Editing a minibinder against a DUF6265 domain-containing protein

The target, a DUF6265 domain-containing protein: MKKYLFLIFLSVLIISCKNNTQAEQIQKEVVVKNYDKINQLNWLIGTWTNETDGEYSQETWSKENDSTYTGFSFVEVNGKPEQALTMALEEKENNLLLSFLKVDEKNPKPYTLTLISSEEGKFVFDNQNIDFPEKVIYTNPAKDSLHTWIEVEIEGEPTKTDFYFTRK

The starting binder: SEEEYRRAKEEFERDAPTLTEEEVLEYARFFARFPVRLPEAVSLLMSKVGNRRVRRRIRRIVLRQGPKPPALRFLLYIAML

Folding the sequences together gives this model.
Amino acid sequence: MKKYLFLIFLSVLIISCKNNTQAEQIQKEVVVKNYDKINQLNWLIGTWTNETDGEYSQETWSKENDSTYTGFSFVEVNGKPEQALTMALEEKENNLLLSFLKVDEKNPKPYTLTLISSEEGKFVFDNQNIDFPEKVIYTNPAKDSLHTWIEVEIEGEPTKTDFYFTRK
Amino acid sequence: SEEEYRRAKEEFERDAPTLTEEEVLEYARFFARFPVRLPEAVSLLMSKVGNRRVRRRIRRIVLRQGPKPPALRFLLYIAML
């Protein structure tokens, strides 16, 4: 009886339907790991482009694992490479972090912002810096559209710097 | 004008080691008037200024003034690093 209760508890992971369902649900609840925040950004995966007045920019997001997306962004001006950035989205300890790093830097210090709101598909990342407060926003206004912008309040006046991309 | 931009750029390149913080910011405000050249100007300003606080002040001037071409996105993030 004891060894069967122990095996039944462990074997619920492998039995179908109801018994396996309970162990799978327990294991599923534990394994699911509550990555609900980053999952809302699954639409970001892919390649996004913009071309305006001889400037070509590209932002590519890939799923590294269940809790992490990695991004790479670059710009070319008149066909010449100018700058590139590495980016990351990571969900950990119930926070979603957006980070930017310079590609060529030896000991890069990331610029990191924390998700503070995702209402109505508007993903607001805040740098939580009292001296230089800033928000970075990502939205998907249409299936193949990425609209991202920087918000900074300067002397009580809001500023907004918008960037628009189309899915490749 | 394009000539005014080029003159200011040459002056800044020459004088940068001796400029005060406020003089650097005056150059930043001047360069923000030239949106086509602004990526070049921001790159130059950030290359000559090591103080992170001053870099962030330059960035705020750029964010507040003038049209901003799409290529500035990377320079705006790099300035926070």

All structures here, and all judgments of whether an edit strengthens, weakens or preserves binding, are computed rather than measured.

Q: What does R56->S, in the binder's helix 4, do to the starting design?

A: It is expected to hurt. The arginine rests against target F132, whereas the serine candidate cannot be placed reliably on the target. Serine may be too short to cover that aromatic ring, though this is only an inference. The starting design remains the running best.

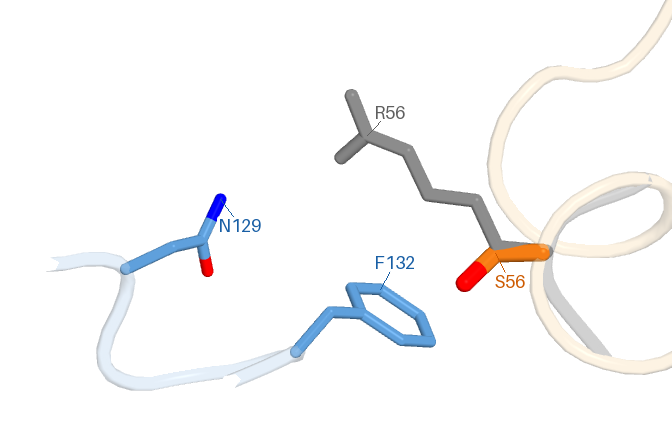
R56->S overlaid on the earlier design's pose near target N129 and F132, with the old side chain gray, the new one orange and target residues blue. In every panel, a dashed line is a polar contact in that particular model; the text follows the consensus of the predictions, so the two can differ.

Q: How does R73->W, in binder helix 5, fare?

A: This candidate is predicted to bind more weakly and is dropped. The arginine forms a salt bridge with target E59, hydrogen-bonds to target Y138 and lies against target F163 and F165. Tryptophan yields no dependable pose, perhaps because its rigid, neutral ring cannot supply that mix of reach and charge.

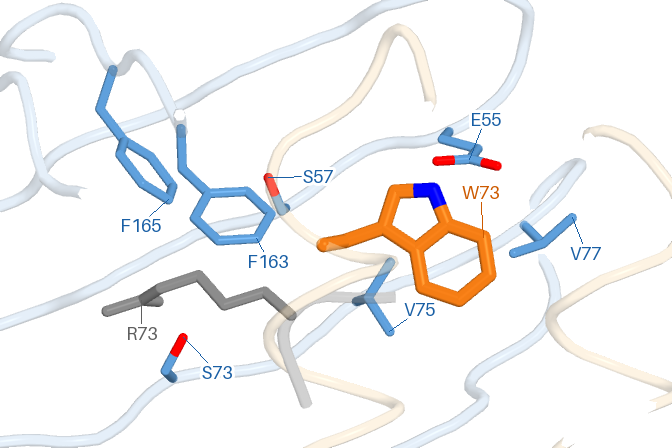
R73->W overlaid on the earlier design's pose, with target E55, V75, F163 and F165.

Q: What about Y77->M, further along helix 5?

A: Predicted binding is about the same, so the tyrosine stays. It touches target L85, F100, Y111, V136 and I150, of which methionine keeps L85, F100 and Y111. Target I150 also loses binder L76 but gains binder L63. This largely hydrophobic patch seems to tolerate a flexible nonpolar chain in place of a ring.

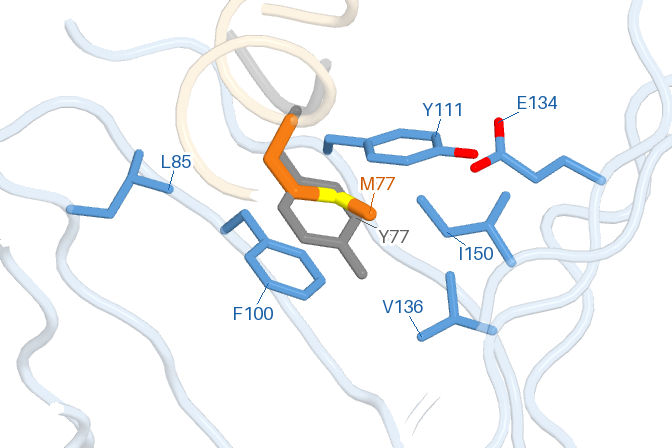
Y77->M among target L85, F100, Y111, V136 and I150.

Q: What follows from K68->R, in the binder loop between helices 4 and 5?

A: The edit is computed to be unfavorable and is not kept. The lysine leans on target T161, while the arginine candidate has no trustworthy placement. Both side chains are long and positive, and the contacts do not explain the difference.

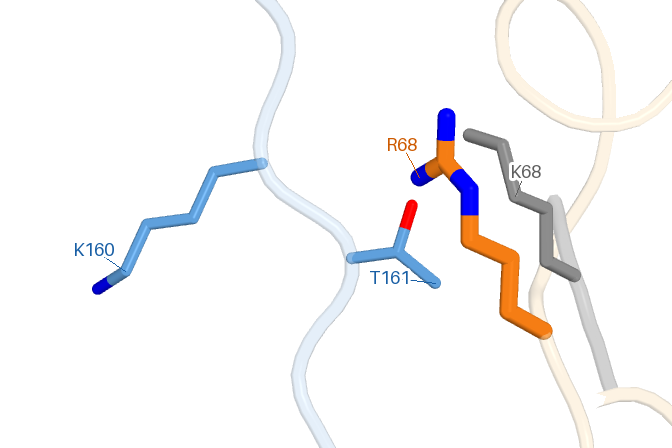
K68->R beside target K160 and T161.

Q: Back in helix 4, what does R56->E do?

A: It is expected to help, and this candidate becomes the running best. Glutamate lies against target F132 as arginine did, so the contact survives a reversal of charge. Elsewhere, binder R60 gains a hydrogen bond to the backbone of target P133, and binder P70 and A71 settle against target E55 and V75, respectively, although binder Y77 loses target Y111. The benefit may come from these wider adjustments.

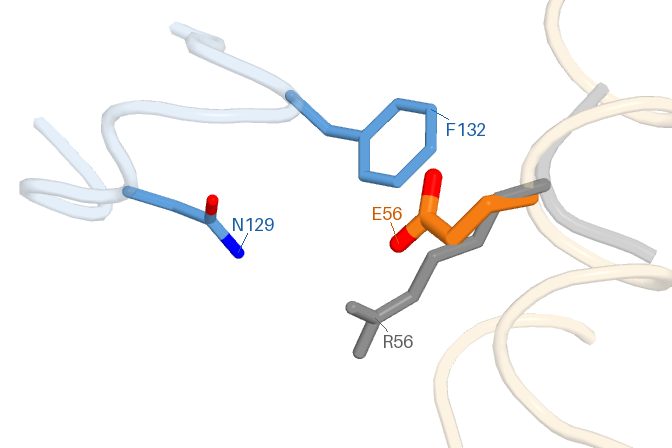
R56->E beside target N129 and F132.

Q: And E56->K, at the same position?

A: Weaker binding is predicted, so glutamate is retained. Its contact with target F132 gives way to a complex that cannot be modelled with confidence. Charge alone is an incomplete explanation, since the positive arginine supported a pose here and the neutral serine did not.

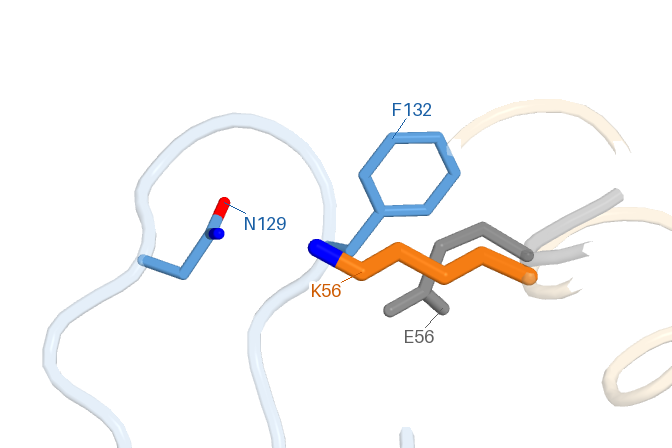
E56->K beside target N129 and F132.

Q: What happens with P69->N, in the loop just before binder helix 5?

A: The candidate is predicted to bind more tightly and takes over as the running best. Proline only grazes target E55 and F163, and asparagine makes no lasting contact, but the binder shifts. Binder R59 trades its salt bridge with target E134 for contact with target F132, and binder R60 loses hydrogen bonds to the target backbone. Binder E56 gains a hydrogen bond to target N129 while nearing the like-charged target D131. Removing proline's backbone constraint may let the helices seat differently.

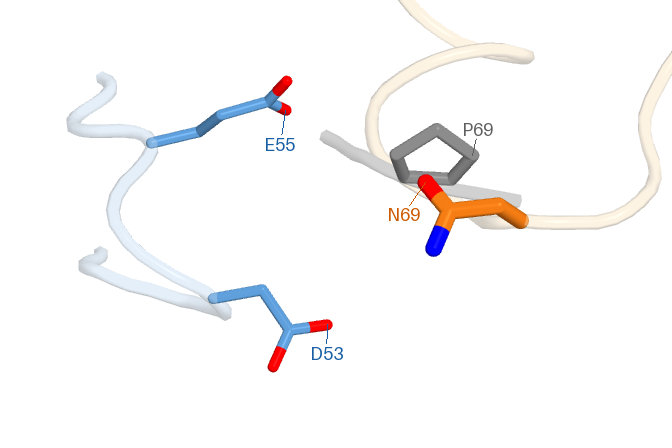
P69->N near target D53 and E55.

Q: How does A71->P, near the start of helix 5, compare?

A: It is computed to be unfavorable, and alanine stays. Alanine touches target E55, whereas proline meets target F74 and V75 in an altered pose. Binder N69 and P70 gain contacts, but binder I78 loses target Q83. Proline may reposition the helix at the expense of its far end.

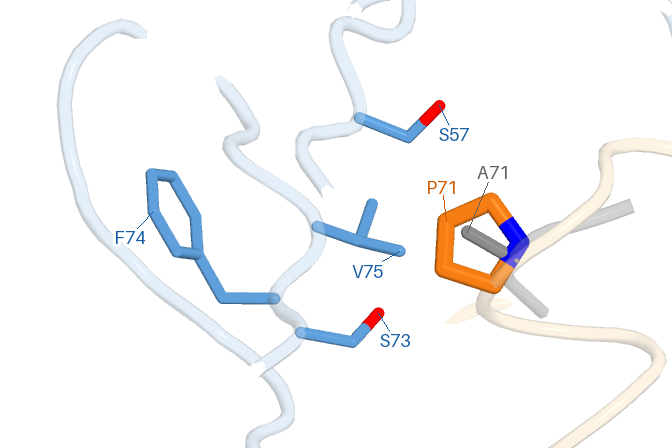
A71->P with target S57, S73, F74 and V75, the old binder overlaid on the new pose.

Q: What comes of combining V36->F in helix 3, E56->S in helix 4, and P70->S and Y77->F in helix 5?

A: Together they are expected to help greatly, and all four enter the running best. Binder position 36 has no stable target contact before or after. Serine 56 gives up target N129 and F132 but rests against target D131 without glutamate's like charge. Serine 70 sits against target F163, which proline merely brushed. At position 77, tyrosine by now touches only target I150 and V152, while phenylalanine reaches target L85, F100, Y111, E134 and I150. Binder R64 also gains target I154.

Less repulsion and better burial of a ring without a hydroxyl are plausible reasons, but no single edit can be credited. Serine 56 alone was computed to be unfavorable in the starting design, so context may matter.

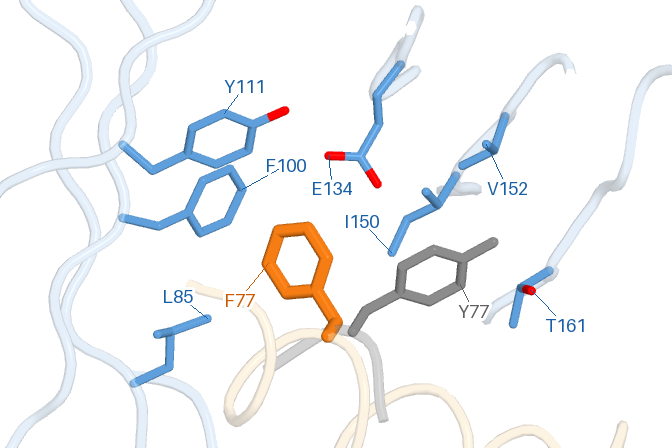
Y77->F among target L85, F100, Y111, E134, I150 and V152.

Q: What is the effect of Q65->E, late in binder helix 4?

A: Much weaker binding is predicted, and the edit is discarded. Neither side chain holds a steady contact with the target, yet the pose moves and binder R64 loses target I154. An added negative charge might disturb this arginine-rich helix or its approach to an acidic surface, but the contacts do not account for so large an effect.

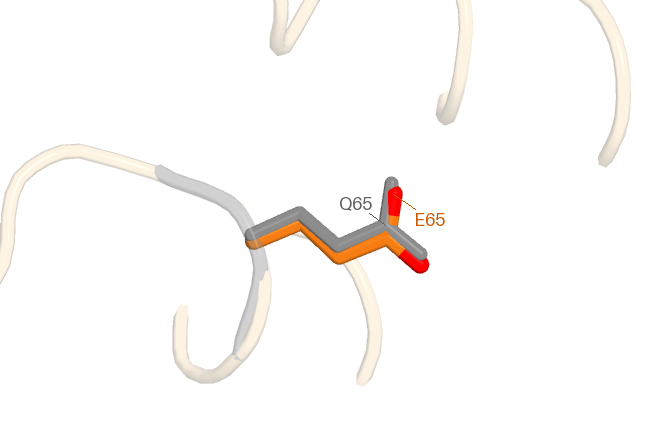
Q65->E with the old binder overlaid on the new pose and no target residue near enough to draw.

Q: What about S56->R in helix 4 together with S70->P, R73->V and F77->Y in helix 5?

A: The set is computed to be strongly unfavorable, leaving the running best unchanged. In a shifted pose, binder position 56 leaves target D131 for target I154 and a salt bridge with target E155. Proline 70 adds target N50 and F165, and position 73 moves from target T161 to F163. Tyrosine 77 gains target V152 but loses target L85, F100 and Y111, while binder R60 and L63 both come off target F132. The lost hydrophobic packing may outweigh the new contacts, though the edits cannot be judged separately.

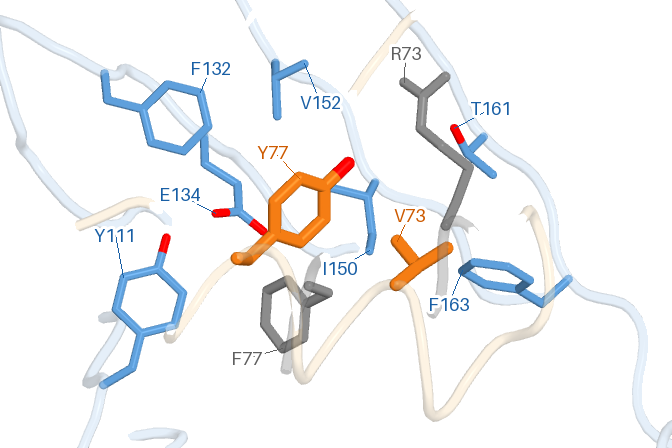
F77->Y and R73->V with target Y111, E134, I150, V152, T161 and F163.

Q: How does F74->E, in binder helix 5, turn out?

A: It is expected to hurt badly and is rejected. The binder's phenylalanine lies across target S73, F74, V75, L85 and F163, and with glutamate no reliable pose emerges. Burying a charge on this mostly nonpolar surface is probably costly, as is losing the ring.

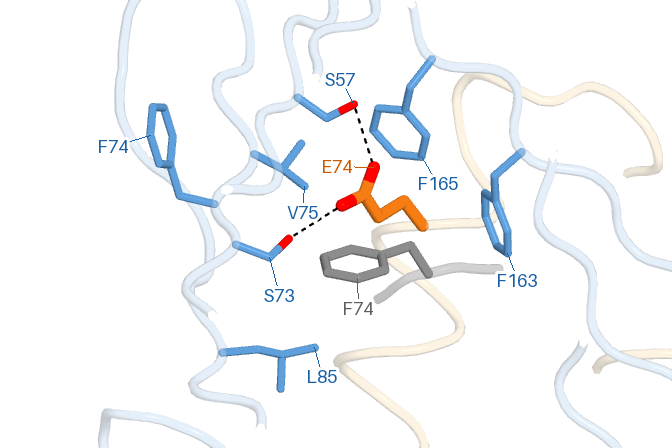
Binder F74->E facing target S73, F74, V75, L85 and F163.

Q: What does I78->Y do, a turn further along that helix?

A: This candidate is predicted to bind far more weakly, so isoleucine stays. Isoleucine fits against target Q83, L85 and K102, with a backbone hydrogen bond to K102. Tyrosine instead meets target F100, L101, K102 and Y111, without that bond. The binder shifts, and its R60 loses target D131, F132 and I154 while gaining a salt bridge with target E155. The larger ring seems to find room only by unseating helix 4.

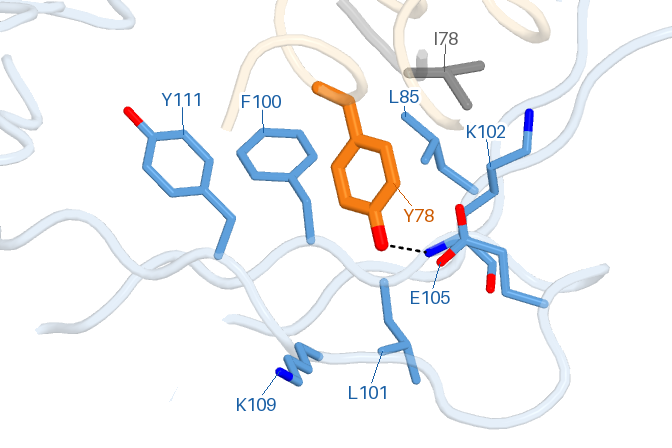
I78->Y near target L85, F100, L101, K102 and Y111.

Q: What happens with F74->L in the binder's helix 5?

A: The edit is computed to be highly unfavorable and is set aside. Leucine keeps target V75 and F163 but loses target S73, F74 and L85, and binder F77 also loses target L85. Since glutamate and leucine both fare poorly, the site appears to need the breadth of the ring as well as its nonpolar character.

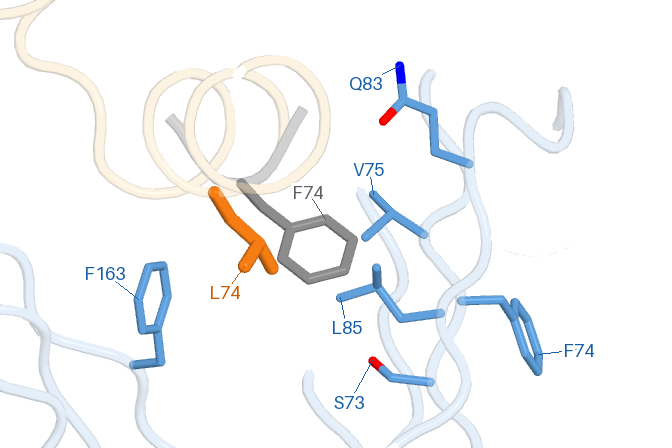
Binder F74->L facing target S73, F74, V75, L85 and F163.

Q: How does L81->M, at the binder's C-terminus, fare?

A: Tighter binding is predicted, and the edit is kept. Leucine touches target K102 and Y111. Methionine holds both and also reaches target L85, F100 and L101, probably because its longer, unbranched chain can follow the hydrophobic surface further.

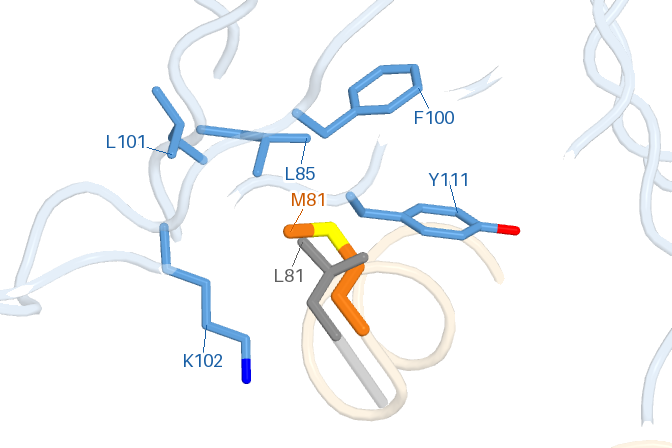
L81->M among target L85, F100, L101, K102 and Y111.

This candidate is the best overall and is predicted to bind far more tightly than the starting design. Relative to the start, it carries V36->F, R56->S, P69->N, P70->S, Y77->F and L81->M.

Its sequence: SEEEYRRAKEEFERDAPTLTEEEVLEYARFFARFPFRLPEAVSLLMSKVGNRRVRSRIRRIVLRQGPKNSALRFLLFIAMM

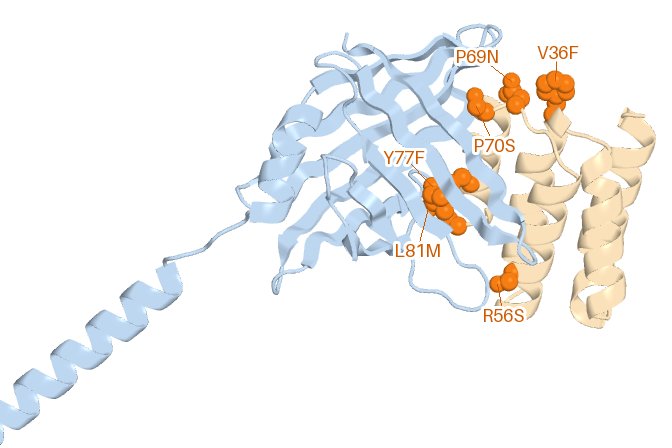
The whole final complex, with the target pale blue, the binder pale orange and side chains that differ from the start as orange spheres.

The predictions favor a binder that lays a hydrophobic face of helix 5 across the target's strands. Binder position 74 does best with phenylalanine against target L85 and F163, and position 78 with compact isoleucine against target Q83, L85 and K102. Position 77 suits a large hydrophobic side chain, phenylalanine in the best design, beside target F100, Y111, V136 and I150. A flexible methionine at 81 extends this face.

On helix 4, the favored design covers target F132, V152 and I154 with binder R59, R60, L63 and R64, while binder R52 and R64 form salt bridges with target D131 and E155, respectively. Binder position 56 depends on context and ends as a small, neutral serine beside target D131. Around the connecting loop, the predictions prefer lysine at binder position 68, asparagine at 69, alanine at 71 and arginine at 73.

The choices expected to hurt are proline at binder position 69 or 71, glutamate at 65, tryptophan at 73, a smaller or charged residue at 74 and a bulky ring at 78. New local contacts are not favored when they come with helix 4 slipping off target F132.